Student: How does a nanobody grip a site where oily helix surfaces lie beside charged side chains and exposed loop backbone? The target is a Fido domain-containing protein from Pseudonocardiaceae.

Target sequence: MADWRYLTSAELIELSRPHGAGPVIKPEGLESAVAAPARTFGGDELYPDVADKAAALAYGVVKVHHPFMDGNKRTAAIGMLTFCYVNGFVPMITQSELVALIVLAARGDADQAAMAGFVRDRLS

Starting nanobody: QVQLQESGGGLVQPGGSLRLSCAASGDISSALMLGWYRQSPGKQRELVATINLYDEIRHVYSVKGRFTISRENAKNAWYLQMNSLKPEDTGVYYCHAVLEVFDSSWGQGTQVTVSS

Structure prediction before any mutation:
Amino acid sequence: MADWRYLTSAELIELSRPHGAGPVIKPEGLESAVAAPARTFGGDELYPDVADKAAALAYGVVKVHHPFMDGNKRTAAIGMLTFCYVNGFVPMITQSELVALIVLAARGDADQAAMAGFVRDRLS
Amino acid sequence: QVQLQESGGGLVQPGGSLRLSCAASGDISSALMLGWYRQSPGKQRELVATINLYDEIRHVYSVKGRFTISRENAKNAWYLQMNSLKPEDTGVYYCHAVLEVFDSSWGQGTQVTVSS
């Protein structure tokens, strides 16, 4: 029963605005980042579990597309956690752990799979 | 850190009803997620029901139609109405709140036992 709740561009903008993110400077990149968790290839989901999907969103924002003028790291962190929460998952990740992971991803020192593994190891 | 306190657990016969309450020490009106989770002996904690910041509700399939989550922002409280209880609903029920993206809090749990 994979009834996933995906975040929209508008939702991600509103979630990150109180944390100082914005404005959007690459709207097509933002659309691509929020669409990534639902992406399929040959009829199969590329990102089948919550950890893979949350990482696809975060990596899309902080590393691949950089759609905000400022606050891409913060938005990636917010998006990752909120994606889990709206799908009923509670990752046991401290703020400092998540900031470290996002910084590594932004620098190219952690790939998307590493981010997914990090999240998956801290579910429940 | 927000503190959460569950109440309303107990022993009930199959087919019976219970209403769980969670009282928060702080404002819940902007919470990203409010929820109820449960844990049976020897099993991992599982989602029972959640209500998110968009007022969208999720239930685990086994409780659909039997359990209802609701919230009262004015009282900093949310509830789980449990009807048509079954022995497999037995477990410790935890309330959960995410008031800010990094502010996730759990209650201490309340026992629900469904037994003849």

Tutor: It has to cover the nonpolar patches while finding partners for the polar groups it takes away from water. Every structure here is a computed model, and every outcome is a prediction drawn from those models, with nothing measured. Residues are numbered sequentially along each chain, without an antibody numbering scheme. We compare each mutant with the best design so far, the template.

Student: In the binder's CDR3, V98 rests against the target's Y85. What does V98L do?

Tutor: It brings a large predicted loss. The mutant has no reliable placement on the target, so I can only infer that the longer leucine fits poorly beside that ring.

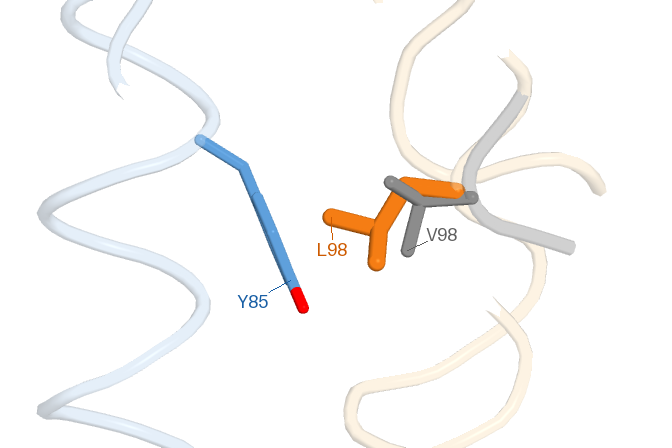
V98L beside target Y85, laid onto the template's pose, with the old side chain gray, the new one orange and target residues blue. Only one of the repeated predictions is pictured each time, with dashes for its possible hydrogen bonds; the description keeps to bonds found in a majority of the models.

Student: The binder's R58, in CDR2, hydrogen-bonds to the target's D3 backbone and to N87, which it also lies against. What about R58S?

Tutor: That is expected to hurt badly. Serine keeps no lasting contact, and new touches from binder M33 to target G88 and binder N52 to target V86 do not compensate. Arginine's reach and hydrogen-bond donors probably suit these loops.

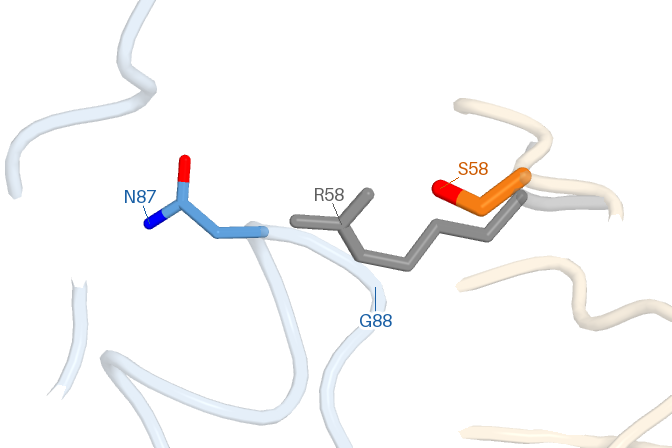
R58S near target N87 and G88, with the old binder laid onto the new pose.

Student: Binder N52, also in CDR2, only grazes target V86. And N52D?

Tutor: A predicted gain, and it becomes the template. D52 forms a salt bridge with target R5 and settles against V86, while binder E56 gives up its own bridge to R5. Binder Y54 leaves R5 and hydrogen-bonds to the target's E11 backbone, and binder L32 meets target T82. Aspartate is nearly the shape of asparagine, so the added charge is the likely cause.

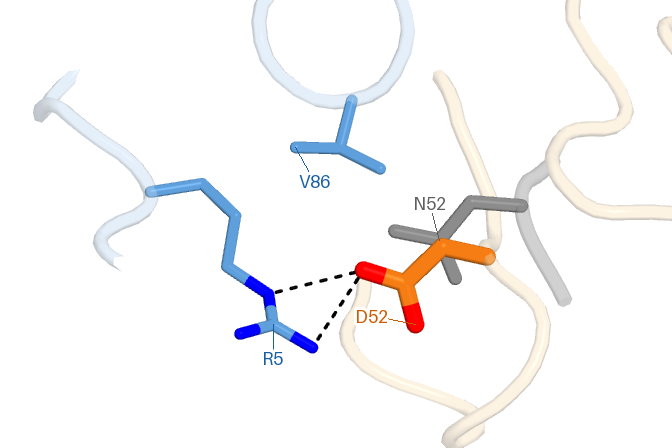
N52D with target R5 and V86.

Student: V98P/F102T changes two CDR3 residues. V98 touches target Y85, and F102 nestles among target L81, T94, Q95 and L98. How does it fare?

Tutor: The predicted loss is large, and the binder finds no dependable pose. Proline could distort the loop and threonine could leave a nonpolar patch bare, but this pair cannot separate the two.

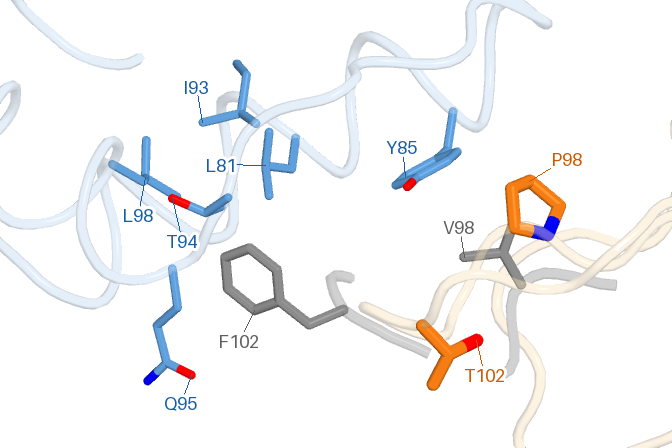
V98P/F102T laid onto the template's pose, near target L81, Y85, Q95 and L98.

Student: What if F102 is changed together with binder T50, which brushes target V86 and G88 from CDR2, in T50S/F102T?

Tutor: This is expected to hurt greatly. S50 makes no persistent contact, and T102 reaches only Q95. Uncovering the target's leucines is a plausible cause, though T50S may contribute.

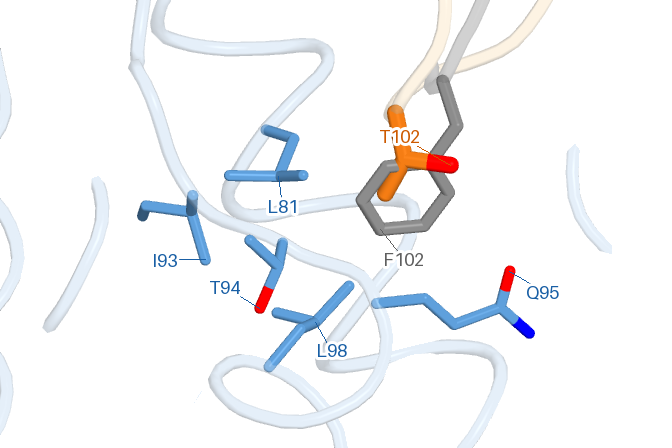
F102T with target L81, T94, Q95 and L98.

Student: Binder D52 pairs with target R5 and leans on V86. What happens with D52S?

Tutor: A large predicted loss. Serine still meets V86 but cannot form the salt bridge, and the hydrogen bonds from binder Y37 and Y54 to the target's backbone disappear. Touching V86 is apparently not enough.

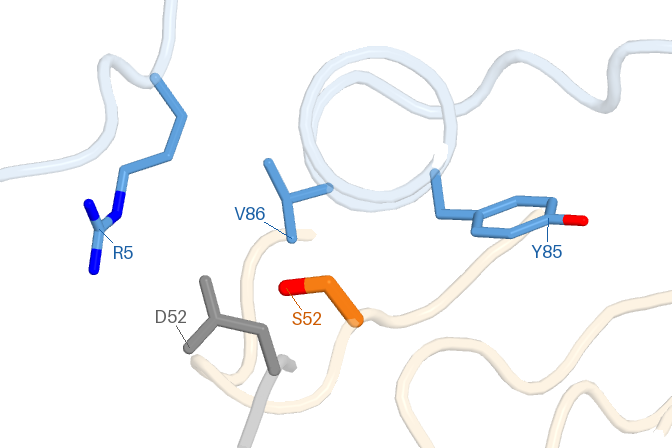
D52S with target R5, Y85 and V86.

Student: D52N/L99I replaces that same partner of R5, along with a CDR3 leucine that has no regular target contact. What is the result?

Tutor: It is expected to hurt, plainly though not drastically. N52 merely skims V86, and I99 stays out of contact too. The missing salt bridge is the likelier cause, since this undoes the earlier gain.

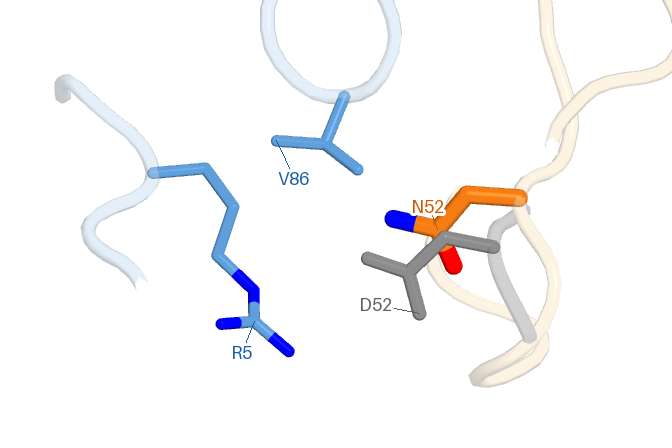
D52N with target R5 and V86.

Student: In CDR1, binder L32 touches target T82. Binder R58 now hydrogen-bonds to the backbone of target D3, V86 and N87 and lies against R5 and N87. How about L32E/R58Q?

Tutor: The models give a large predicted loss, with no trustworthy pose. Glutamine is shorter than arginine and has fewer donors, while glutamate puts a charge where a nonpolar contact was. Either could be responsible.

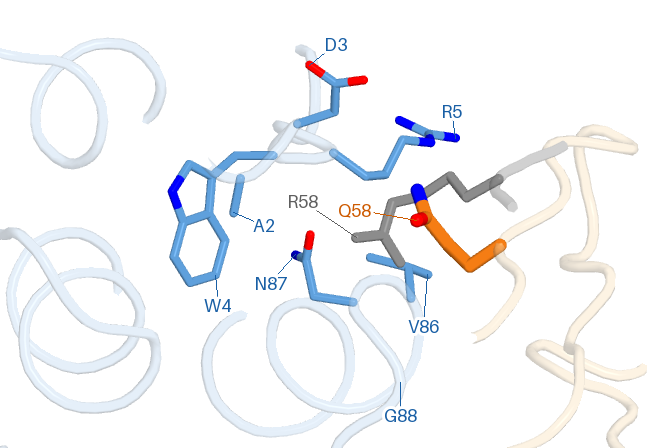
R58Q near target D3, R5, V86 and N87.

Student: F102L/S104Q alters the binder's ring beside target L81, T94, Q95 and L98, plus a CDR3 serine that hardly reaches Y85. Where does that lead?

Tutor: To a large predicted loss. Q104 lies against Y85 and hydrogen-bonds to it and to the target's P91 backbone. However, L102 misses T94, and binder Y61 loses its backbone bond to target M1. Extra hydrogen bonds need not make a better design overall.

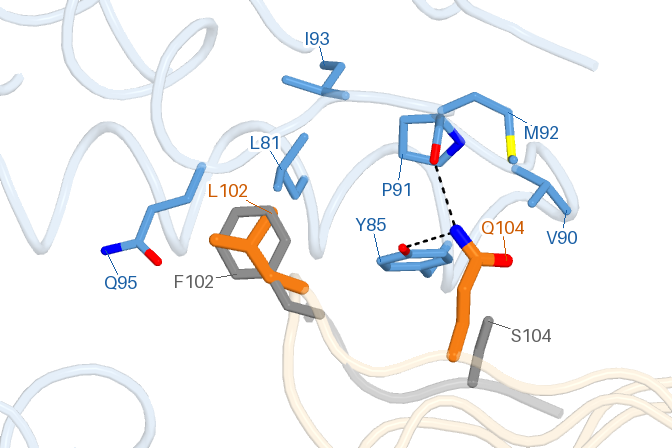
F102L/S104Q with target L81, Y85, P91 and Q95.

Student: Binder Y54 bonds to the target's E11 backbone and covers E11 and L15, while V98 sits on Y85. What does Y54L/V98D give?

Tutor: It is expected to hurt severely, and no convincing complex emerges. Burying aspartate against an aromatic ring could be costly, and leucine has no hydroxyl to offer, but neither mutation is isolated here.

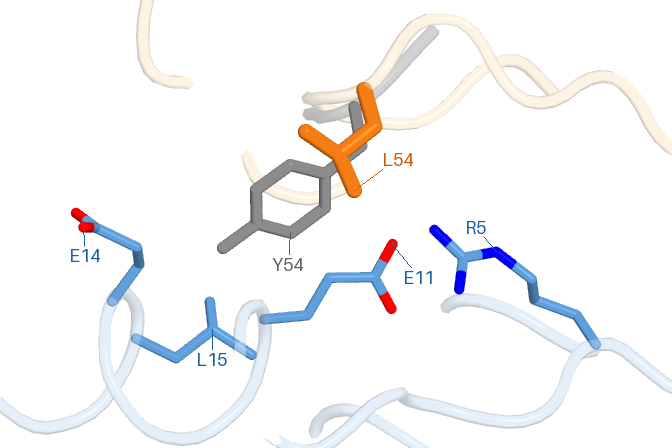
Y54L laid onto the template's pose, near target R5, E11, E14 and L15.

Student: And F102L alone, at the binder position facing target L81, T94, Q95 and L98?

Tutor: That by itself is a large predicted loss. Leucine keeps L81, Q95 and L98 but loses T94. Since it is still hydrophobic, I infer that this patch favors the breadth and flat shape of the ring. It could also account for the result with F102L/S104Q.

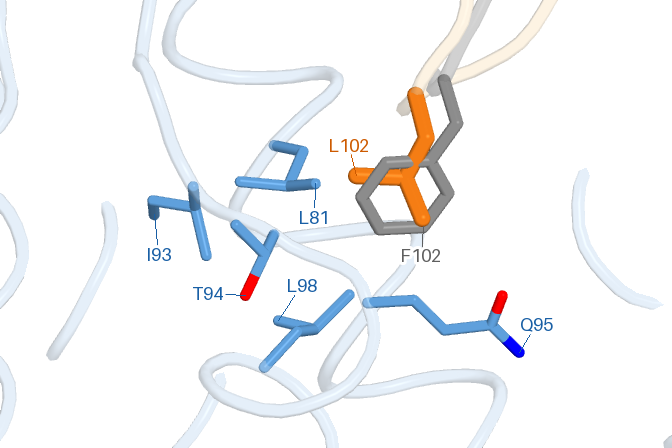
F102L with target L81, T94, Q95 and L98.

Student: In this template, binder M33 in CDR1 makes only glancing contact with target Y85. What about M33L?

Tutor: Expect it to hurt a great deal. L33 presses on Y85 and V86, but binder Y37 loses its hydrogen bond to the target's G88 backbone, and binder Y54 lets go of E11. Branched leucine may nudge the binder out of place where flexible methionine adapts.

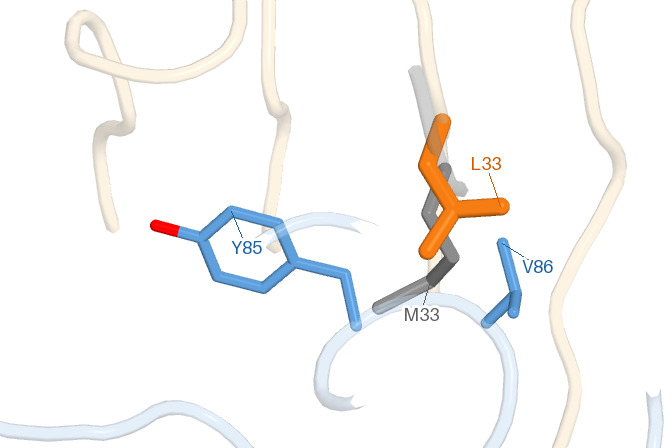
M33L with target Y85 and V86.

Student: Binder V98 still rests on target Y85. How does V98L behave in the template carrying D52?

Tutor: Again the predicted loss is large, with no reliable pose. The same result in both backgrounds suggests that space beside Y85 is tight.

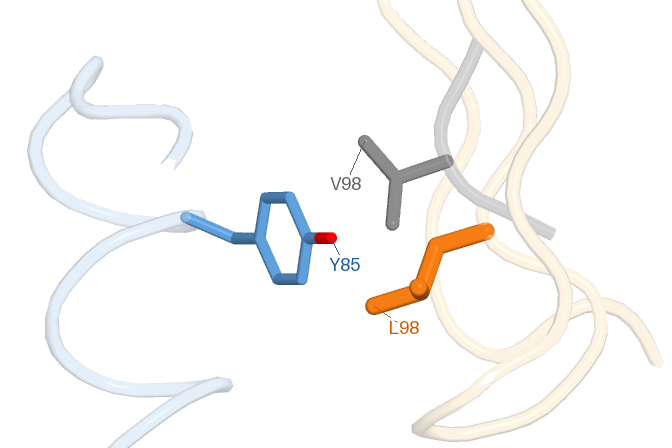
V98L with target Y85.

Student: Binder L53, in CDR2, just brushes target L15. What does L53P do?

Tutor: It is expected to hurt sharply, leaving the binder's placement uncertain. So light a contact hardly explains that. Proline may instead bend the backbone that positions D52 and Y54.

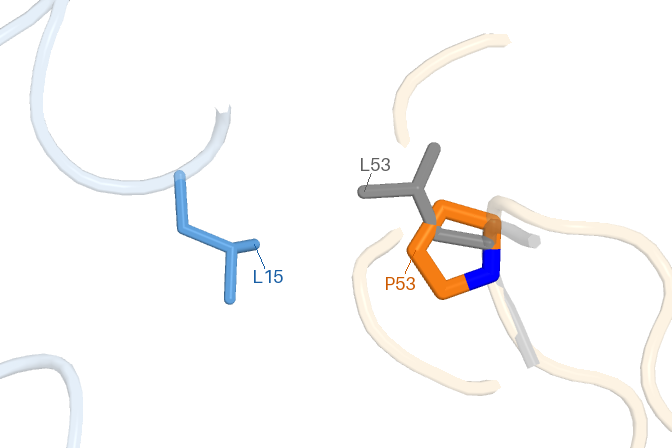
L53P with target L15.

Student: Y54S/I57T replaces the binder's tyrosine over target E11 and L15, and a CDR2 isoleucine with no sustained target contact. What follows?

Tutor: A predicted gain, so both mutations join the template. S54 hydrogen-bonds to E11, while T57 stays clear of the target. Binder L53 now meets L15, M33 returns to Y85 and E56 regains its bridge to R5, although L32 leaves T82. The small serine may let the loop sit more snugly, but I cannot divide the credit between the mutations.

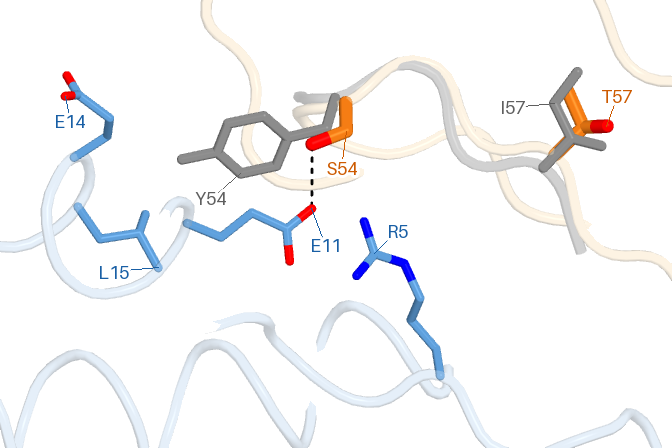
Y54S/I57T near target R5, E11, E14 and L15.

Student: Binder D52 holds target R5 and V86, and S54 bonds to E11. What about the conservative pair D52E/S54T?

Tutor: The result is a large predicted loss. E52 keeps the salt bridge but leaves V86, and T54 has no stable contact. Binder L53 also loses L15, and Y37 loses its bond to G88. Size seems to matter at one or both positions, even when the functional groups are kept.

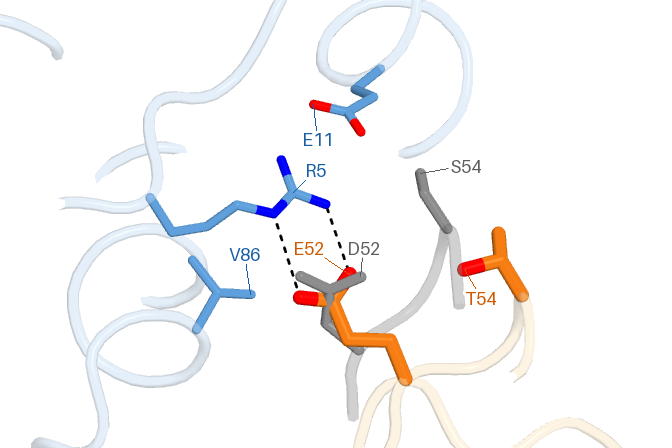
D52E/S54T with target R5, E11 and V86.

Student: Binder E56, in CDR2, lies along target R5 and forms a salt bridge with it. How does E56I fare?

Tutor: It is expected to help, and it becomes the template. I56 still lies against R5, with the bridge gone. D52 already pairs with that arginine, so a second acid may add little for the cost of shedding its water, whereas isoleucine can cover the arginine's hydrocarbon stem.

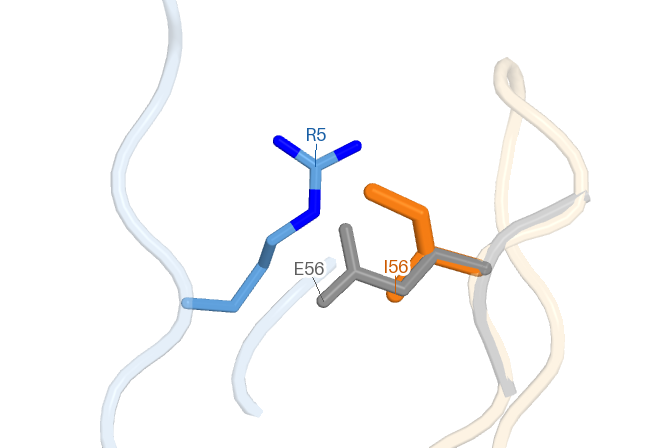
E56I with target R5.

Student: Binder M33 contacts target Y85. In CDR3, V101 touches target I78 and L81, and its backbone hydrogen-bonds to Y85. What comes of M33L/V101I?

Tutor: A large predicted loss, although both new residues keep those contacts. Elsewhere, binder Y37 and L47 lose target G88, and R58 no longer rests against N87. M33L alone also broke the Y37 bond, so it may be enough to explain this, leaving the effect of V101I unknown.

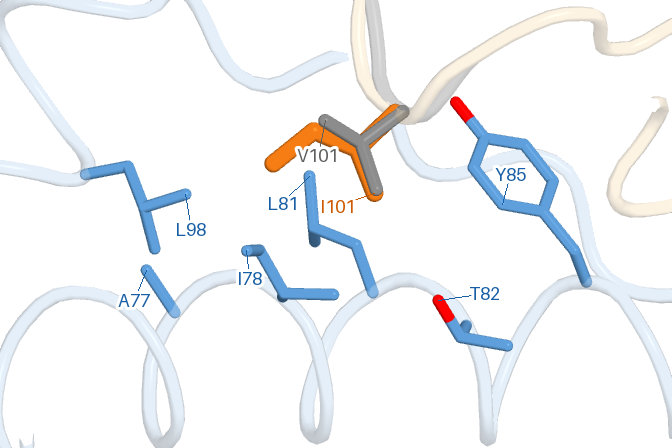
V101I with target I78, L81, T82 and Y85.

Student: With S54 and I56 in place, binder D52 still bridges to target R5 and touches V86. What does D52N do here?

Tutor: It is expected to hurt heavily. The pose shifts, and N52 hydrogen-bonds to the backbone of target Y85 and V86 instead. Binder Y37 and L47 lose G88, and L53 loses L15. With E56 gone as well, neither position offers R5 an acid, which may be why the binder slides.

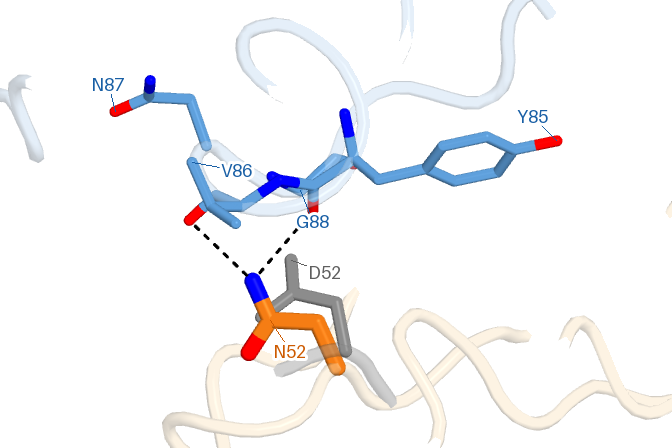
D52N near target Y85, V86, N87 and G88, with the old binder laid onto the new pose.

Student: Which design comes out best overall?

Tutor: The one carrying N52D/Y54S/E56I/I57T. It shows a large predicted gain over the start, and its modeled interface is confident.

Final nanobody: QVQLQESGGGLVQPGGSLRLSCAASGDISSALMLGWYRQSPGKQRELVATIDLSDITRHVYSVKGRFTISRENAKNAWYLQMNSLKPEDTGVYYCHAVLEVFDSSWGQGTQVTVSS

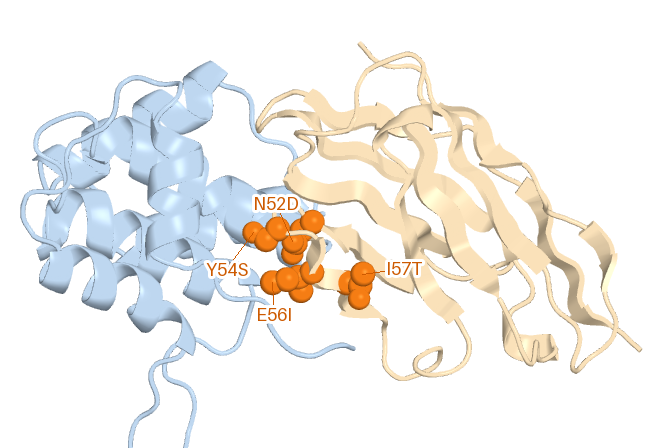
The final complex, with the target pale blue, the binder pale orange and the side chains that differ from the start as orange spheres.

Student: So what does this target want from a binder?

Tutor: Around the target's R5, the predictions favor a short acid at binder position 52 and a nonpolar side chain at 56. Beside target E11 and L15, they favor L53 with a small hydrogen-bonding serine at 54, though that serine appears only together with T57. They also favor the long R58, which reaches the backbone of target D3 and V86.

On the target's nonpolar helix surfaces, they favor the binder's aromatic F102 over L81 and L98, with compact V98 and flexible M33 against Y85. Binder V101 adds contact with I78 and L81. In the framework, Y37 and L47 hold target G88, and V60 and Y61 meet the target's N-terminus, although no mutant probes these four directly.

The predictions argue against removing the charge at 52, shrinking 58 or 102, and placing leucine at 33 or 98 or proline at 53. They also disfavor gaining a local contact at the expense of the surrounding hydrogen bonds, particularly the one from binder Y37 to the target's G88 backbone.